User: A phenylalanine on a target helix, surrounded by other nonpolar side chains, marks this site on a LytS-like signal transduction histidine kinase from Cupriavidus taiwanensis.

The target is: MMLEHFIAYLRASLAASRATQGTVAQEAKLLRDYLALIRIRMGERLHYMVDVDPELETMPLAPMLLQPVVENAIKHGLEPKIEGGRLLVRLERRGARMLATIEDDGMGFRPSAGAGVGLSNLREGLAVLYDGDAHVRIEERSPGTAVLIDLPLPRPS

The starting 64-residue minibinder is: MTRRERRRGMIERLVPVYRDFLSFLREEVDREERESPPDSPGQRRKFERARQALDELERFIDSL

How do they meet?

Reply: Both binder helices touch that phenylalanine, target F6, and the first runs on past target S17, R18 and E71. Every structure and binding effect here is computed, with nothing made or measured.

User: If the binder acquires R13F/Y18S, which way does binding move?

Reply: Downward, by prediction, with no reliable pose. Binder R13 loses its salt bridge to target E71. Serine is probably too short to replace Y18, which packs against target F6, Y9, L10 and L14 and hydrogen-bonds to S13. Either loss could be responsible.

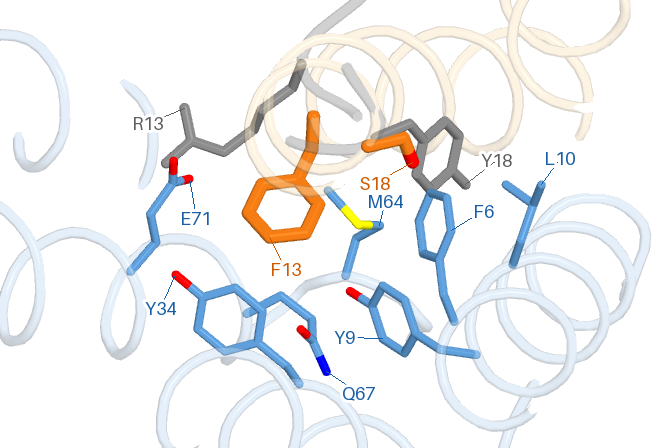
R13F/Y18S, with old side chains gray, new ones orange, and target residues including F6, Y9 and E71 blue. These views use one predicted model apiece and draw its polar contacts as dashes; the text counts only contacts that most of the models share.

User: Does R7E/L25M outperform the start?

Reply: Yes, in the prediction. Binder R7 lies against target R18, like charge beside like, whereas E7 forms a salt bridge there. M25 keeps leucine's contacts with target M2, L3 and F6, and binder F24 gains target M2. The charge reversal is a plausible cause, though it isn't isolated. This mutant becomes the parent sequence, the design that further changes build on.

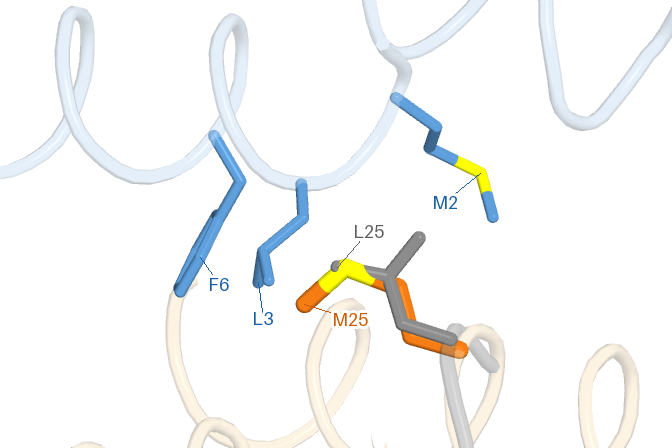
L25M beside target M2, L3 and F6.

User: Tell me what R3E/R6S/L57K does to affinity.

Reply: It lowers predicted affinity sharply, leaving the pose uncertain. Binder R3 rests on target T20, and R6 has no steady contact. L57 packs against target F6 and I7, a greasy setting likely to disfavor charged lysine.

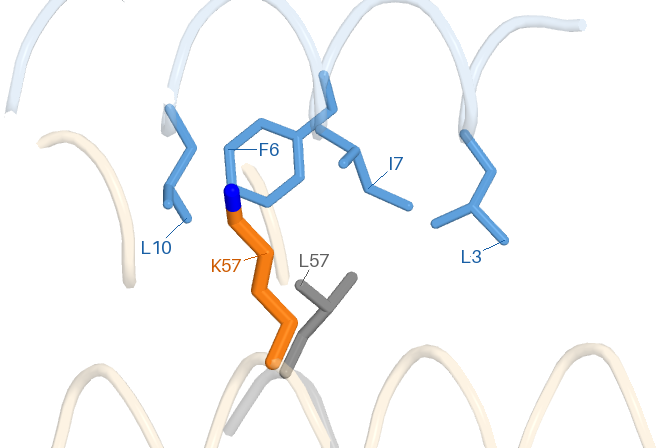
L57K near target L3, F6, I7 and L10.

User: Is F21L/L57F worth ordering, binding-wise?

Reply: Probably not; modelled binding gets much worse, without a dependable pose. Binder F21 contacts target F6, L37, I38 and R41, and L57 also touches F6. Shrinking one while enlarging the other may spoil the fit around that ring.

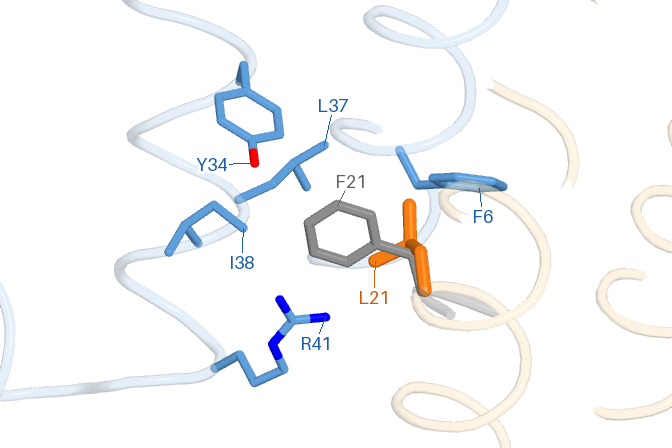
F21L among target F6, Y34, L37, I38 and R41.

User: Does E5P/M10N/V17I make a better or a worse binder?

Reply: A far worse one, computationally, with no settled placement. Binder M10 lies on target S17 and M64, while V17 only grazes target Y34 and E71. E5 has no steady contact, but proline could disrupt its helix. These effects can't be separated here.

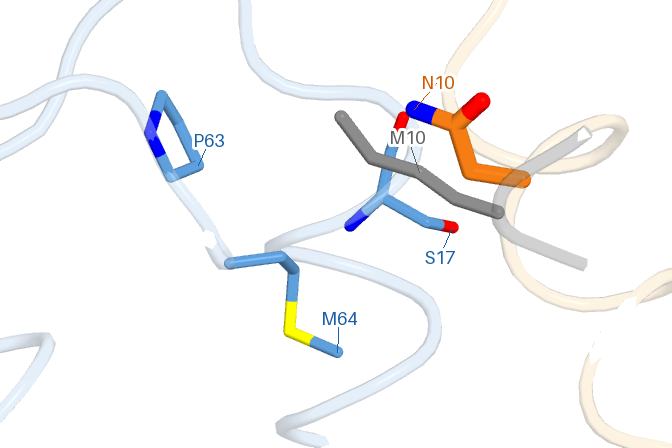
M10N near target S17, P63 and M64.

User: Does L14D push affinity up or down?

Reply: Far down, as modelled, and the pose becomes unreliable. Binder L14 packs against target S13 and M64. Aspartate probably gives up that nonpolar packing and buries a charge.

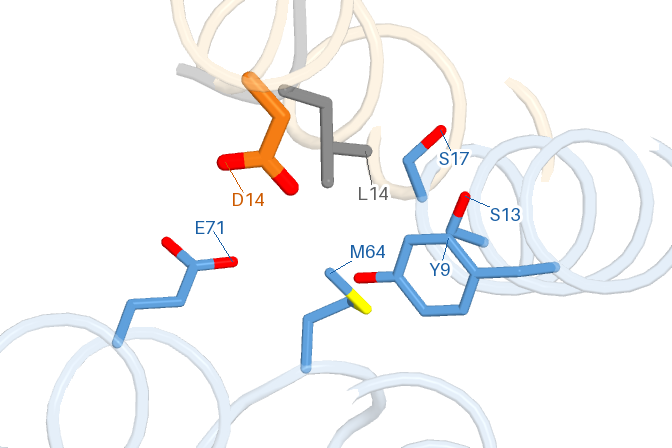
L14D with target Y9, S13, S17, M64 and E71.

User: Suppose the parent sequence acquires M10N alone. Where does binding go?

Reply: Strongly upward, by prediction, so N10 is carried forward. It touches target S17 and M64 just as methionine does, so the contacts don't explain the gain. A smaller polar side chain may suit the serine neighbor. This points to E5P or V17I as the trouble in the earlier triple mutant.

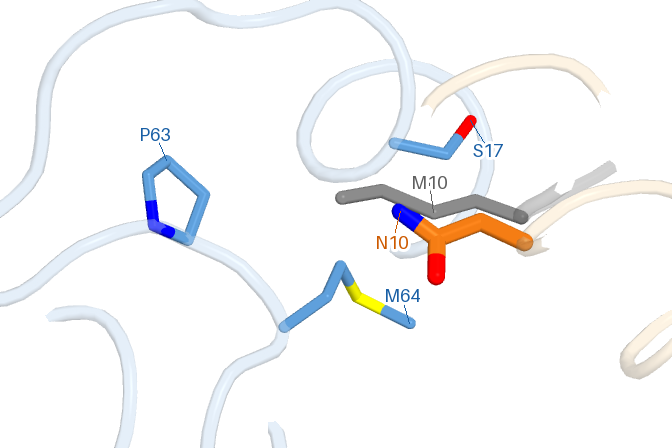
M10N beside target S17, P63 and M64.

User: Does R3D/E7D outperform the parent sequence?

Reply: No, it is predicted to underperform. Binder D7 keeps the salt bridge to target R18 but loses glutamate's packing against it, and D3 only brushes target T20. Reach may matter as well as charge.

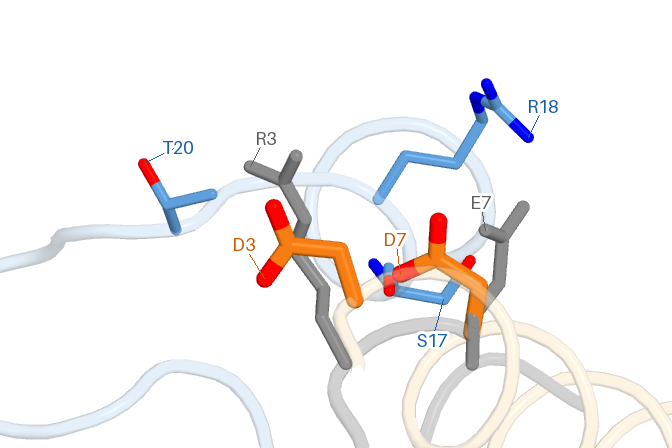
R3D/E7D near target S17, R18 and T20.

User: What does F21L/L22I/S23A do to affinity?

Reply: It raises predicted affinity, giving a new parent sequence. Binder L21 keeps target F6 and L37 but lets go of I38, while I22 adds a steady contact with F6. A23 makes none, though alanine favors helices. Elsewhere, binder E7 gains target S17 and binder L14 loses target S13. No single change earns the credit, but leucine is tolerated at 21 here, casting suspicion on L57F earlier.

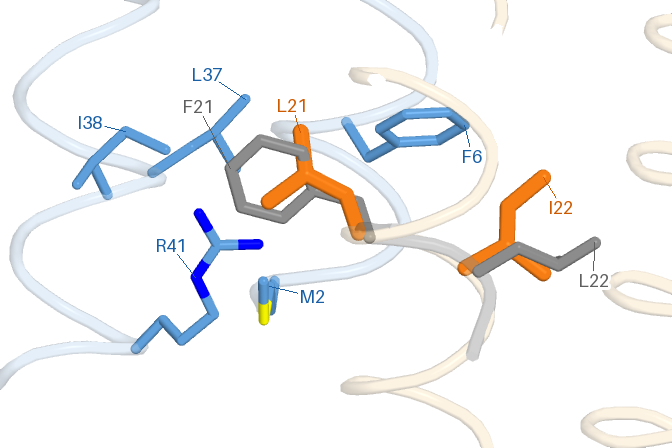
F21L/L22I with target M2, F6, L37, I38 and R41.

User: Is E27R worth ordering for binding?

Reply: Not especially; expected binding is about the same. Neither side chain steadily touches the target, and the parent sequence keeps E27.

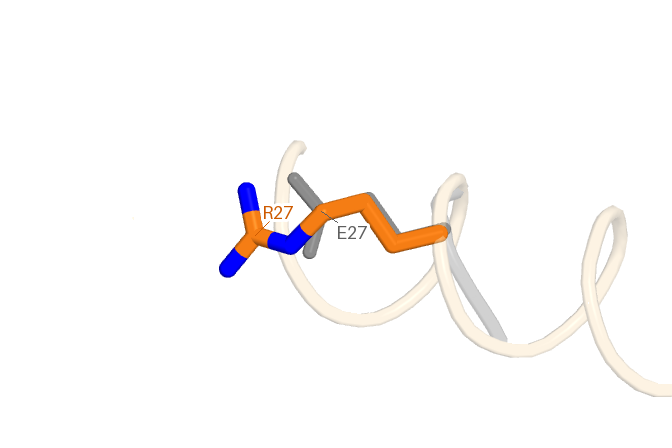
E27R, with no target residue close enough to draw.

User: Does P37G give a better or a worse binder?

Reply: Neither; it stays comparable in the model. This binder loop position has no steady target contact as proline or glycine, and P37 stays.

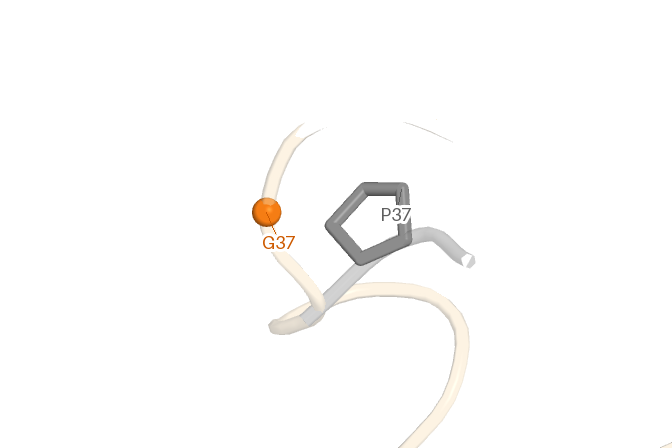
P37G, with no target residue near enough to show.

User: Does M1P/D39P/E48A move affinity up or down?

Reply: Neither direction, the prediction suggests. Binder P1 merely grazes target V128, and positions 39 and 48 make no steady contact before or after. The parent sequence stands.

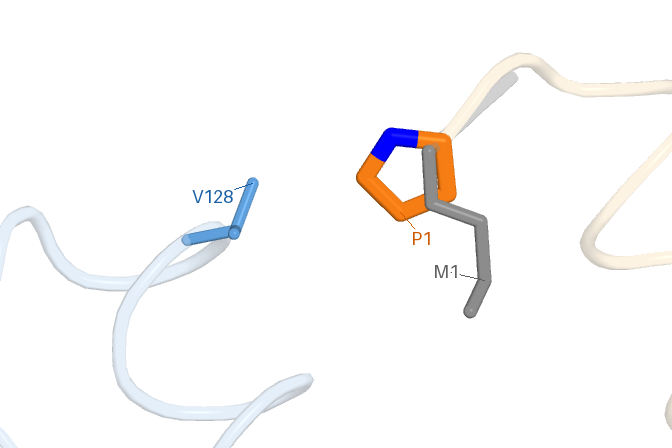
M1P near target V128.

User: If the parent sequence acquires R13E/L14V, which way does binding move?

Reply: Steeply downward, as computed, with no trustworthy pose. Binder R13 lies on target P68 and pairs with E71, which glutamate would likely repel. Valine may also fall short of target M64, which binder L14 reaches.

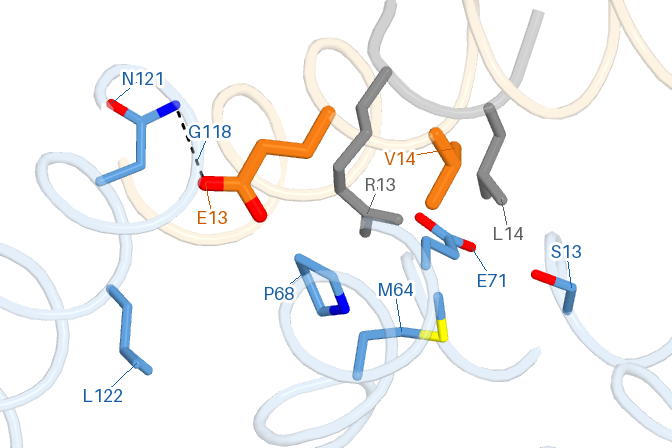
R13E/L14V near target S13, M64, P68 and E71.

User: Does F24Y/F60M outperform the parent sequence?

Reply: No, it falls far behind in the prediction, without a convincing pose. Binder F24 contacts target M2 and R41, and F60 covers target L10 and L14. The added hydroxyl may fit poorly, or methionine may cover those leucines less well than a ring.

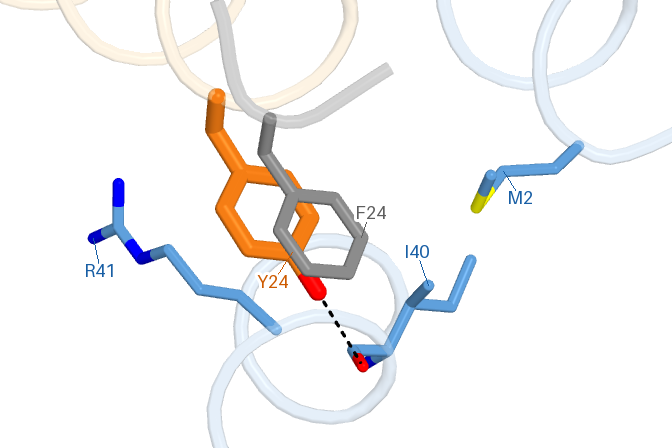
F24Y beside target M2, I40 and R41.

User: Tell me what R13E alone does to affinity.

Reply: It lowers predicted affinity greatly, again leaving the pose unresolved. Swapping the salt bridge to target E71 for two neighboring negative charges is the likely reason. This change is enough by itself, so the effect of L14V remains unknown.

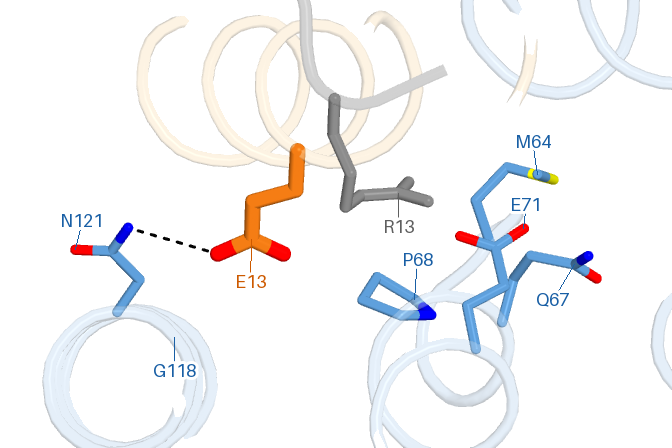
R13E with target M64, Q67, P68 and E71.

User: Is I11V/L54F worth ordering, binding-wise?

Reply: Not particularly; modelled binding hardly shifts. Binder position 11 skims target L14 and S17 either way. F54 packs against target L3, which leucine only grazes, and binder L14 regains target S13. The extra contact brings no clear benefit, so neither change is kept.

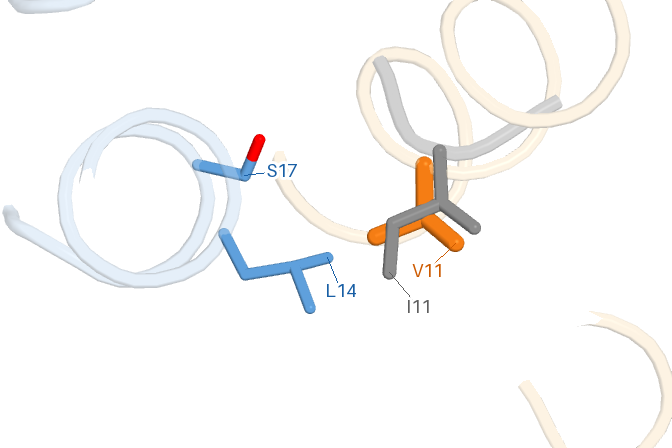
I11V near target L14 and S17.

User: Which design comes out best overall?

Reply: The one carrying R7E/M10N/F21L/L22I/S23A/L25M, which has a confidently modelled interface and is predicted to bind far better than the start.

Its sequence is: MTRRERERGNIERLVPVYRDLIAFMREEVDREERESPPDSPGQRRKFERARQALDELERFIDSL

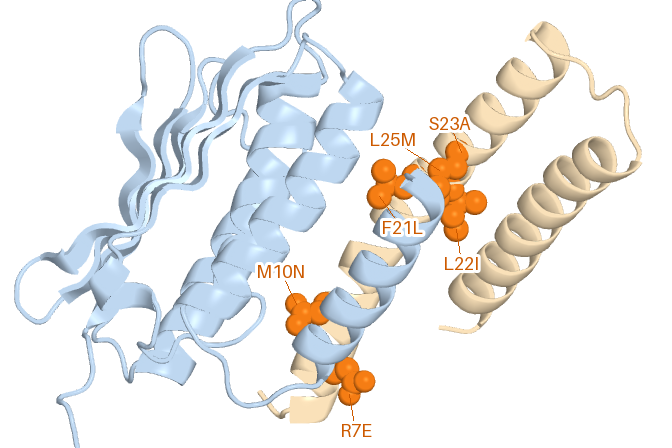
The final complex, with the target pale blue, the binder pale orange, and side chains that differ from the start as orange spheres.

User: What does this target want from a binder?

Reply: The predictions favor nonpolar packing around target F6, supplied by binder Y18, L21, I22, M25 and L57, with Y18 also hydrogen-bonding to target S13. Binder F24 covers target M2 and R41, while F60, I61 and L64 cover target L10 and L14. Further along, they favor leucine at binder 14 against target M64, asparagine at 10 beside target S17, and two complementary charges: arginine at 13 for target E71 and glutamate at 7 for target R18.

They argue most clearly against acidic residues at binder 13 or 14. With less certainty, since these changes come in groups, they disfavor serine at 18, lysine or phenylalanine at 57, aspartates at 3 and 7, F24Y with F60M, and proline within the first helix.